# Changing a nanobody against a PerC family regulator

The target is a PerC family transcriptional regulator from Escherichia coli.

Target sequence: MSTQKRRLEAVEDLIALKLEVAGCWRRASARWLTVMGEADITDAQREWLLRRREYCMSQIMPPGKVNSEK

Starting nanobody, numbered sequentially along its chain: QVQLVESGGGSVQAGGSLRLSCAASGVTFSDYVVGWFRQAPGKQREFVAAIWPGTGKIYYADSVKGRFTITRDNAKNTMYLQMDSLKPEDTAVYYCNAASTDVDVPNFYYWGQGTQVTVSS

The two are predicted to dock like this:
Amino acid sequence: MSTQKRRLEAVEDLIALKLEVAGCWRRASARWLTVMGEADITDAQREWLLRRREYCMSQIMPPGKVNSEK
Amino acid sequence: QVQLVESGGGSVQAGGSLRLSCAASGVTFSDYVVGWFRQAPGKQREFVAAIWPGTGKIYYADSVKGRFTITRDNAKNTMYLQMDSLKPEDTAVYYCNAASTDVDVPNFYYWGQGTQVTVSS
């Protein structure tokens, strides 16, 4: 890597990955928050986690949207 | 444009072996969490194995530990799943997956179209 990608460092967490793949976005976001509270998370990792959580939240269907059309 | 192409699926008797391949274009596998998921009829897609970028740390589902081996060939932009001691419960469509660790991209996940693995008694 020739540049730091906005001082971001990814965090490995299989539980969160599985939740994201399963479409369990609220649970994935909560899992990433738990990871963020662990000891030794660096500032670069924390910023990555915040952004990853934003992605998770963006995947949740808005409450007023109902798709039962045929 | 991202393309993941699985190959190597097929039918085999229980106790047999298969080797799946996933060739990628449009992404560099060494920058992604790359792995395999599988889906049996009527079941949810389940995790099988993955390799994390950077560290190269490898994870397996408990159900396949000791029987399956995931590897990655960065020069060929290809990953593999060696499946040994196959059981009928391993029957599923196997999907190659690349998951971005970059949070500034519009899509975090890319999937292949799947390859069928059938294990008969």

All structures here are computed, and every verdict on binding is a prediction drawn from them rather than a measurement.

## Trial 1

Q: How would F108P and Y109N, in the binder's CDR3 loop, change the interaction with the target?

A: They are predicted to strengthen it greatly. The starting design has no reliable placement on the target, but now P108 rests against target W25 and Y55, and N109 against target V21. Proline may stiffen the loop while fitting against the aromatic rings, though either change could be responsible. This design becomes the parent, the best so far, on which further changes are made.

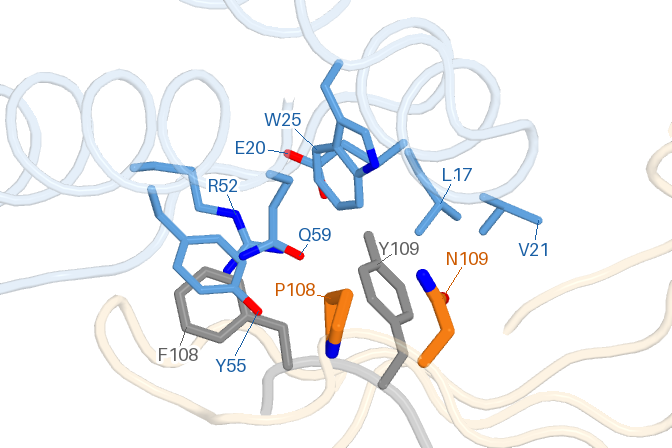
F108P and Y109N near target V21, W25 and Y55, with old side chains gray, new ones orange and target residues blue. Dashes in these pictures mark polar contacts in a single prediction; the text counts only contacts that most of the models share.

## Trial 2

Q: Is P53T and T55N in CDR2, with V103T and P108L in CDR3, an upgrade?

A: No, a large predicted downgrade. In the parent, P53 grazes target E12 and T55 hydrogen-bonds to it, while V103 lies against target W48 and R51, and P108 against target W25 and Y55. The variant cannot be placed with confidence. Losing two prolines may loosen the loops, but no single change can be blamed.

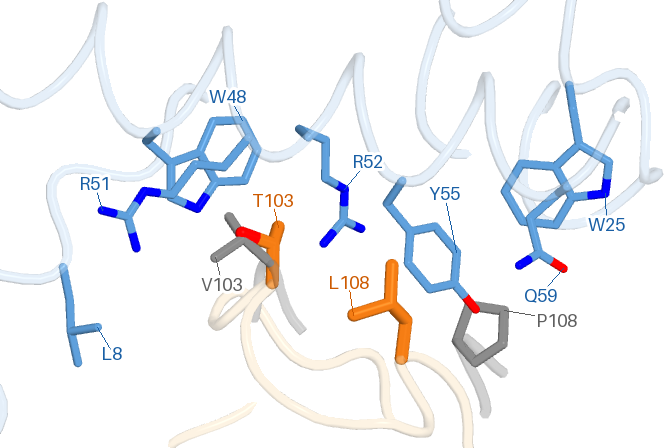
V103T and P108L beside target W25, W48, R51 and Y55.

## Trial 3

Q: If V105A were made in CDR3, would you call the result a stronger or weaker binder?

A: Stronger, by prediction. Valine both packs against target Y55 and hydrogen-bonds to it through the binder's backbone. Alanine gives up the packing but keeps the bond, and binder V103 now reaches target L8. The smaller side chain may let the loop settle more comfortably. V105A is carried forward.

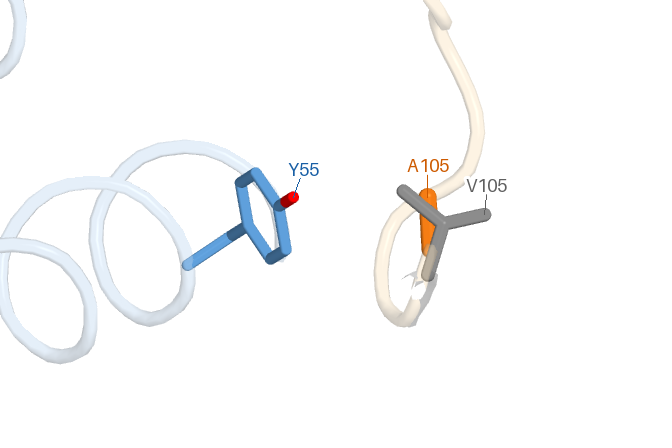
V105A next to target Y55.

## Trial 4

Q: How would A50V and W52D in CDR2, with D102E and P108V in CDR3, change the interaction?

A: They would be expected to weaken it sharply, and no dependable pose remains. In the parent, A50 brushes target L17, W52 covers target E12, D13, L14 and L17, D102 makes a backbone hydrogen bond to target R52, and P108 meets target W25 and Y55. Putting aspartate beside two acids and two leucines is a plausible cause, though it is not tested alone.

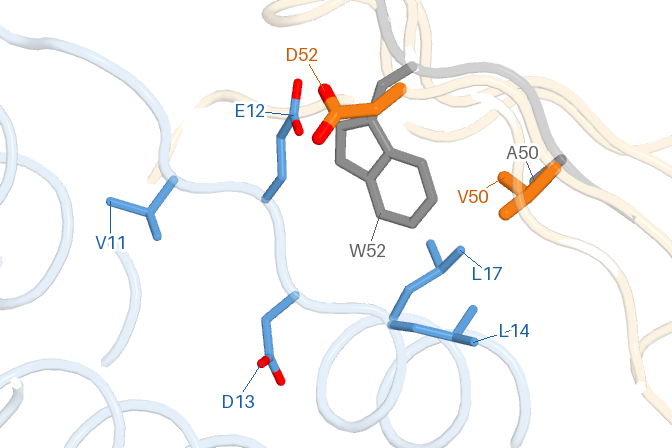
W52D and A50V, laid onto the parent's pose, near target E12, D13, L14 and L17.

## Trial 5

Q: Is the CDR3 pair V103T and N109K an upgrade?

A: No, it is modelled as a steep downgrade. Threonine keeps valine's contacts with target W48 and R51, but trades target L8 for R52. Lysine stays against target V21 and adds a hydrogen bond to the backbone of target E20. A polar group may suit position 103 poorly, but these contacts do not explain so large a drop.

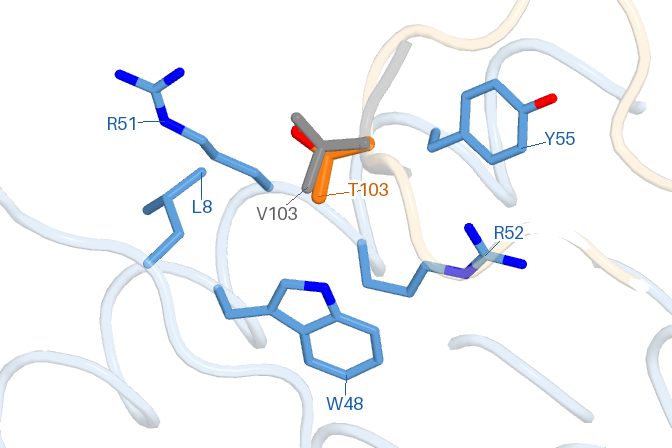
V103T among target L8, W48, R51 and R52.

## Trial 6

Q: With W52Y in CDR2, would you call the result a stronger or weaker binder?

A: Neither; predicted binding is comparable to before. Tryptophan lies across target E12, D13, L14 and L17. Tyrosine keeps E12 and L17 and hydrogen-bonds to the backbone of D13, which may offset its smaller surface. The parent stays as it is.

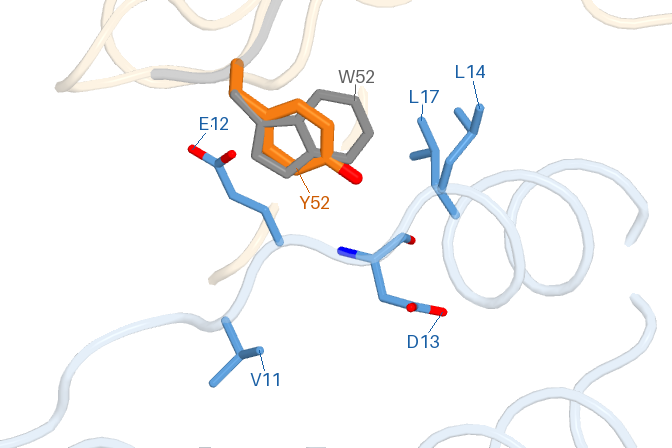
W52Y beside target E12, D13, L14 and L17.

## Trial 7

Q: How would P53G and G56N in CDR2, with V103P and N109Q in CDR3, change the interaction?

A: They are predicted to weaken it considerably. Position 53 loses its light touch on target E12, and position 56 makes no lasting contact either way. P103 keeps target L8 and R51 but loses W48, while Q109 keeps target V21 and bonds to the backbone of target E20. Binder D104 gains a salt bridge to target R51, but binder D102 loses its backbone bond to target R52. The new polar contacts apparently cannot make up for altered loops.

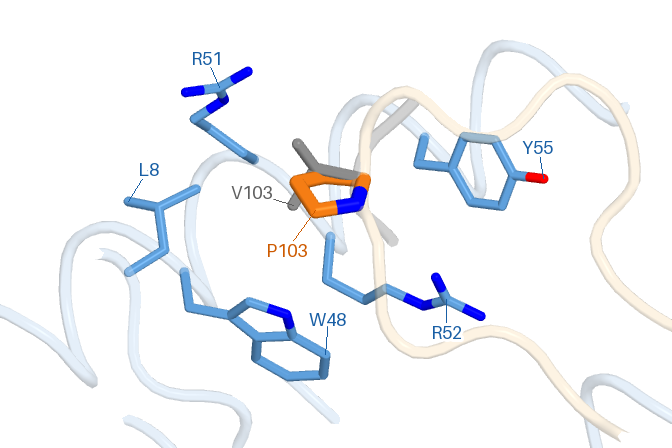
V103P near target L8, W48, R51 and R52.

## Trial 8

Q: Is W52Y together with A99L in CDR3 an upgrade?

A: No, more of a predicted sidegrade. Y52 repeats its contacts from trial 6. Where A99 only skims target L17, leucine packs against L17 and V21. Binder K57 also meets target E12, and binder N97 replaces N109 against target V21. The added hydrophobic contact brings no clear benefit, and the parent is kept.

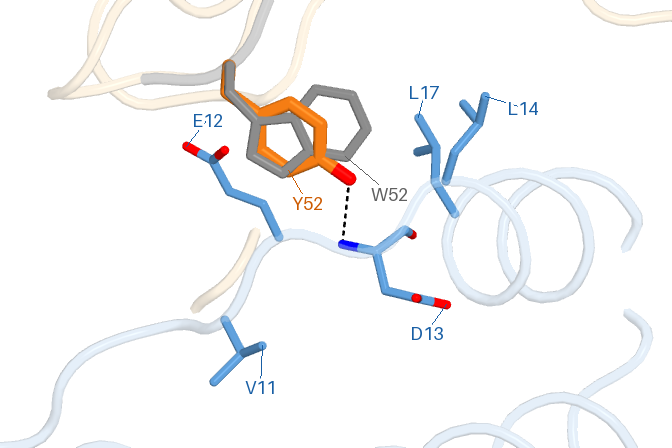
W52Y with target E12, D13, L14 and L17.

## Trial 9

Q: If Y59L were made in CDR2, with T101G, D102N and P108S in CDR3, would the binder be stronger or weaker?

A: Much weaker in the prediction, with no trustworthy pose. The parent sets Y59 against target L14 and P108 against target W25 and Y55, while the backbones of T101 and D102 bond to target W48 and R52 respectively. Glycine and serine could make CDR3 too flexible to hold those bonds, although the four effects cannot be separated.

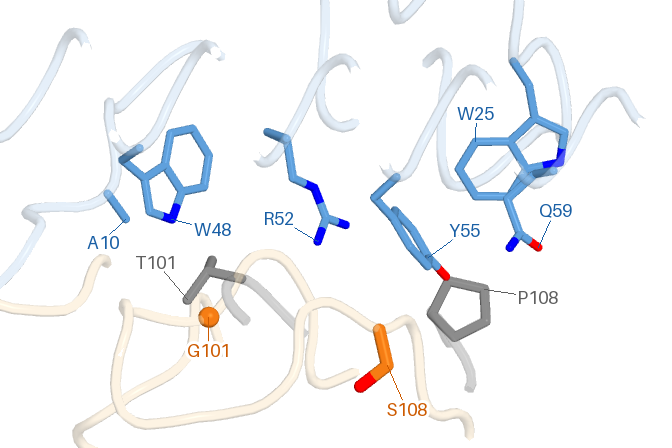
P108S and T101G near target W25, W48, R52 and Y55.

## Trial 10

Q: How would W52H and Y59I, both in CDR2, change the interaction?

A: They would be expected to weaken it greatly, leaving the placement uncertain. The parent's W52 spans target E12, D13, L14 and L17, and its Y59 also presses on L14. Histidine is smaller and more polar than tryptophan, and isoleucine has no ring, so this patch probably needs broader cover than the pair provides.

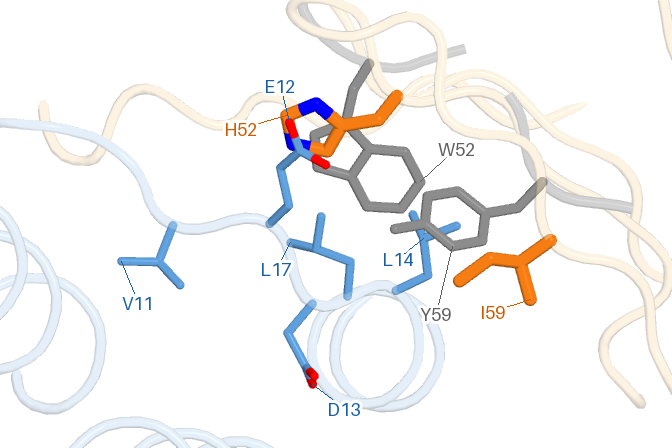
W52H and Y59I around target E12, L14 and L17.

## Trial 11

Q: Is W52Y in CDR2, with A99L, S100T and D102S in CDR3, an upgrade?

A: Yes, a predicted upgrade. Y52 behaves as before, and L99 now lies against target E20. T100 and S102 both keep their predecessors' backbone bonds to target R52. Binder K57 gains target E12, N97 takes over target V21 from N109, and P108 gains target Q59, while V103 loses target L8 and W48.

Since W52Y and A99L together make little difference in trial 8, adding S100T, D102S or both appears to tip the balance, perhaps by adjusting the loop's shape. All four changes enter the new parent.

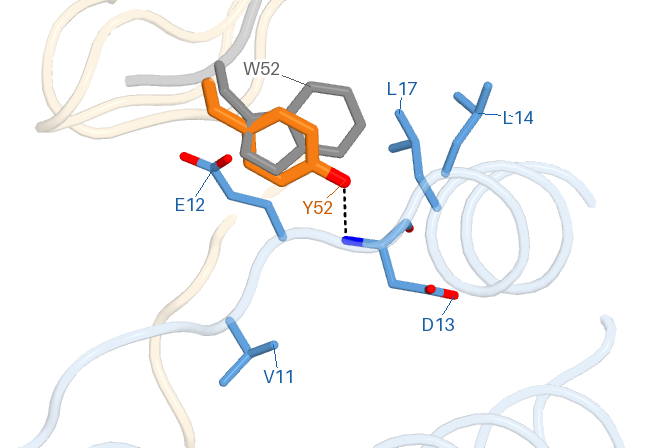
W52Y against target E12, D13, L14 and L17.

## Trial 12

Q: If L99Y were made in CDR3, would you call the result stronger or weaker?

A: Far weaker, as modelled. Leucine packs only on target E20, whereas tyrosine reaches target L17, E20 and V21 and hydrogen-bonds to target E20 and R52. Binder V103 regains target L8, but N97 loses target V21 and P108 loses target Q59. Alanine and leucine are both tolerated here, so the bulky ring may be displacing its neighbours despite its own extra contacts.

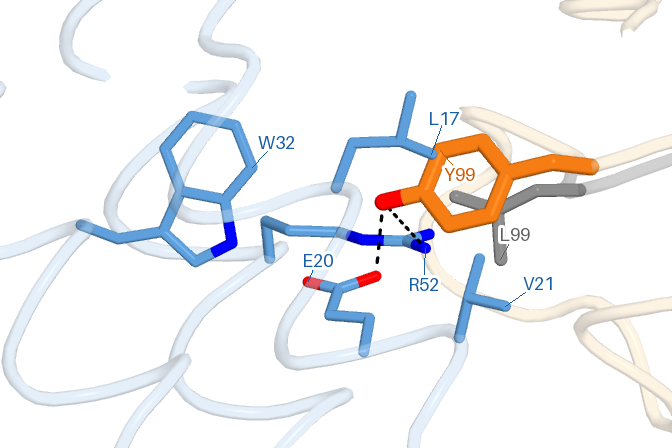
L99Y among target L17, E20, V21 and R52.

## Trial 13

Q: How would Y52W in CDR2 and A105S in CDR3 change the interaction?

A: They are predicted to weaken it. W52 again covers target E12, D13, L14 and L17, giving up tyrosine's bond to the D13 backbone. S105 keeps alanine's backbone bond to target Y55. The two aromatics are comparable in trial 6, which casts suspicion on serine's polar hydroxyl, but that comparison uses a different parent.

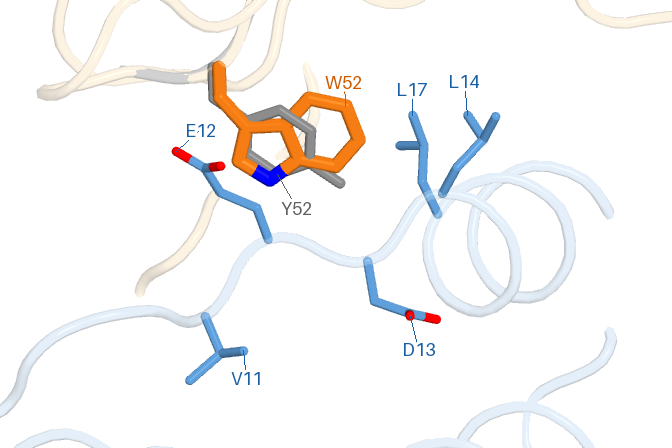
Y52W near target E12, D13, L14 and L17.

## Trial 14

Q: Is D104S in CDR3 an upgrade?

A: No, the prediction makes it a sidegrade. Aspartate and serine each only graze target Y55, and binder V103 picks up a contact with target R52. The negative charge seems dispensable at this lightly engaged position. The parent keeps D104.

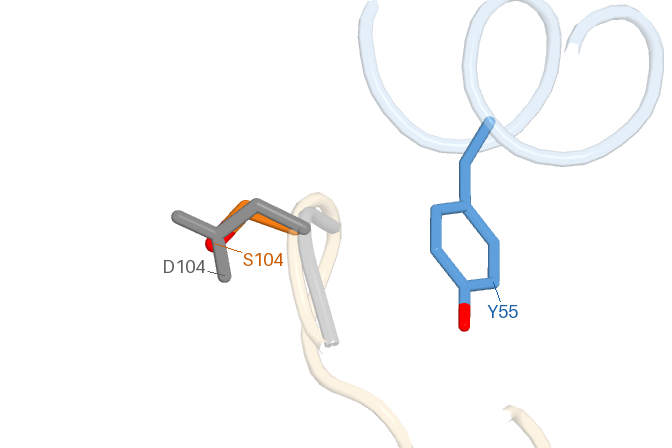
D104S beside target Y55.

## Trial 15

Q: With Y52L and Y59L in CDR2, plus L99M and S102G in CDR3, would the binder be stronger or weaker?

A: Much weaker by prediction, and without a convincing pose. The parent's tyrosines cover target E12, L14 and L17 and bond to the D13 backbone, L99 meets target E20, and S102 bonds through its backbone to target R52. Removing both rings may uncover the leucine patch, and glycine may loosen CDR3.

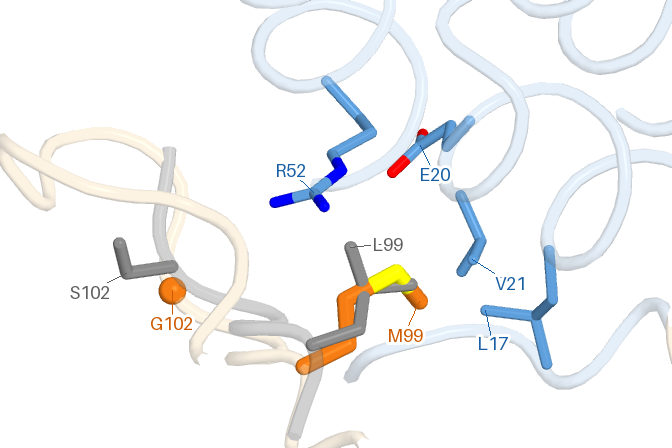
L99M and S102G near target L17, E20, V21 and R52.

## Trial 16

Q: How would S102A, N107S, P108R and N109R, all in CDR3, change the interaction?

A: They would be expected to weaken it severely, and no reliable complex emerges. In the parent, S102 has its backbone bond to target R52, N107 brushes target Y55, P108 nestles against target W25, Y55 and Q59, and N109 skims target E20 and V21. Two long, charged arginines may fit this largely nonpolar surface poorly, though neither is tested alone.

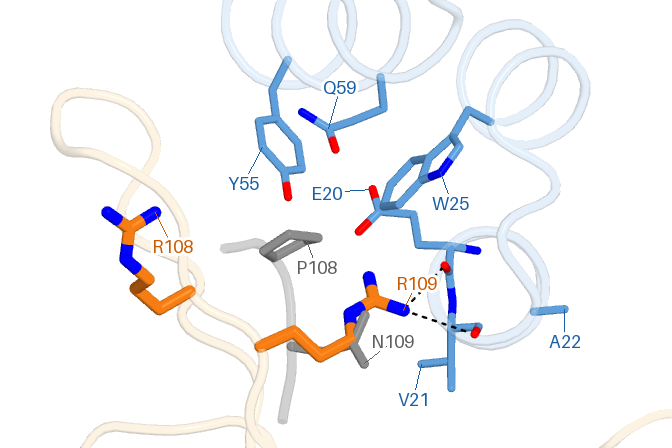
P108R and N109R near target E20, V21, W25, Y55 and Q59.

## What the predictions favor

The best design comes from trial 11. It carries W52Y, A99L, S100T, D102S, V105A, F108P and Y109N, has a confidently modelled interface, and is predicted to bind far better than the start.

Final sequence: QVQLVESGGGSVQAGGSLRLSCAASGVTFSDYVVGWFRQAPGKQREFVAAIYPGTGKIYYADSVKGRFTITRDNAKNTMYLQMDSLKPEDTAVYYCNALTTSVDAPNPNYWGQGTQVTVSS

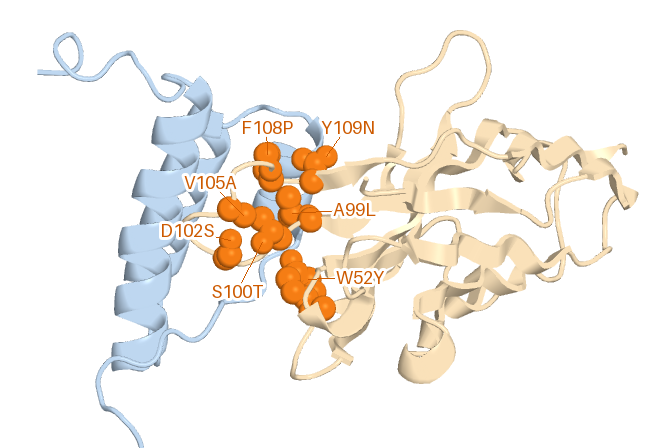
The final complex, with the target pale blue, the binder pale orange and side chains that differ from the start as orange spheres.

Around target E12, L14 and L17, the predictions favor broad aromatic cover: tyrosine or tryptophan at binder position 52, and tyrosine at 59. Binder T55 and K57 also engage target E12, and V33 meets target L17. The framework contributes too, with F47 against target L14 and K18, and F37 and W111 joining CDR3's N97 around target V21.

Along target W48, R52 and Y55, the hydrogen bonds come from the binder's backbone at positions 100, 101, 102 and 105, so loop shape probably matters more than charge. The favored residues are compact: threonine at 100 and 101, serine at 102, valine at 103 against target R51, and alanine at 105. Proline at 108 fits against target W25, Y55 and Q59, while 104 accepts aspartate or serine.

The clearest thing to avoid is tyrosine at binder position 99, where alanine or leucine is tolerated. Every variant that replaces P108, V103 or Y59, or puts aspartate, histidine or leucine at 52, also has much weaker predicted binding, though always alongside other changes. Extra contacts alone do not make a better design against this target.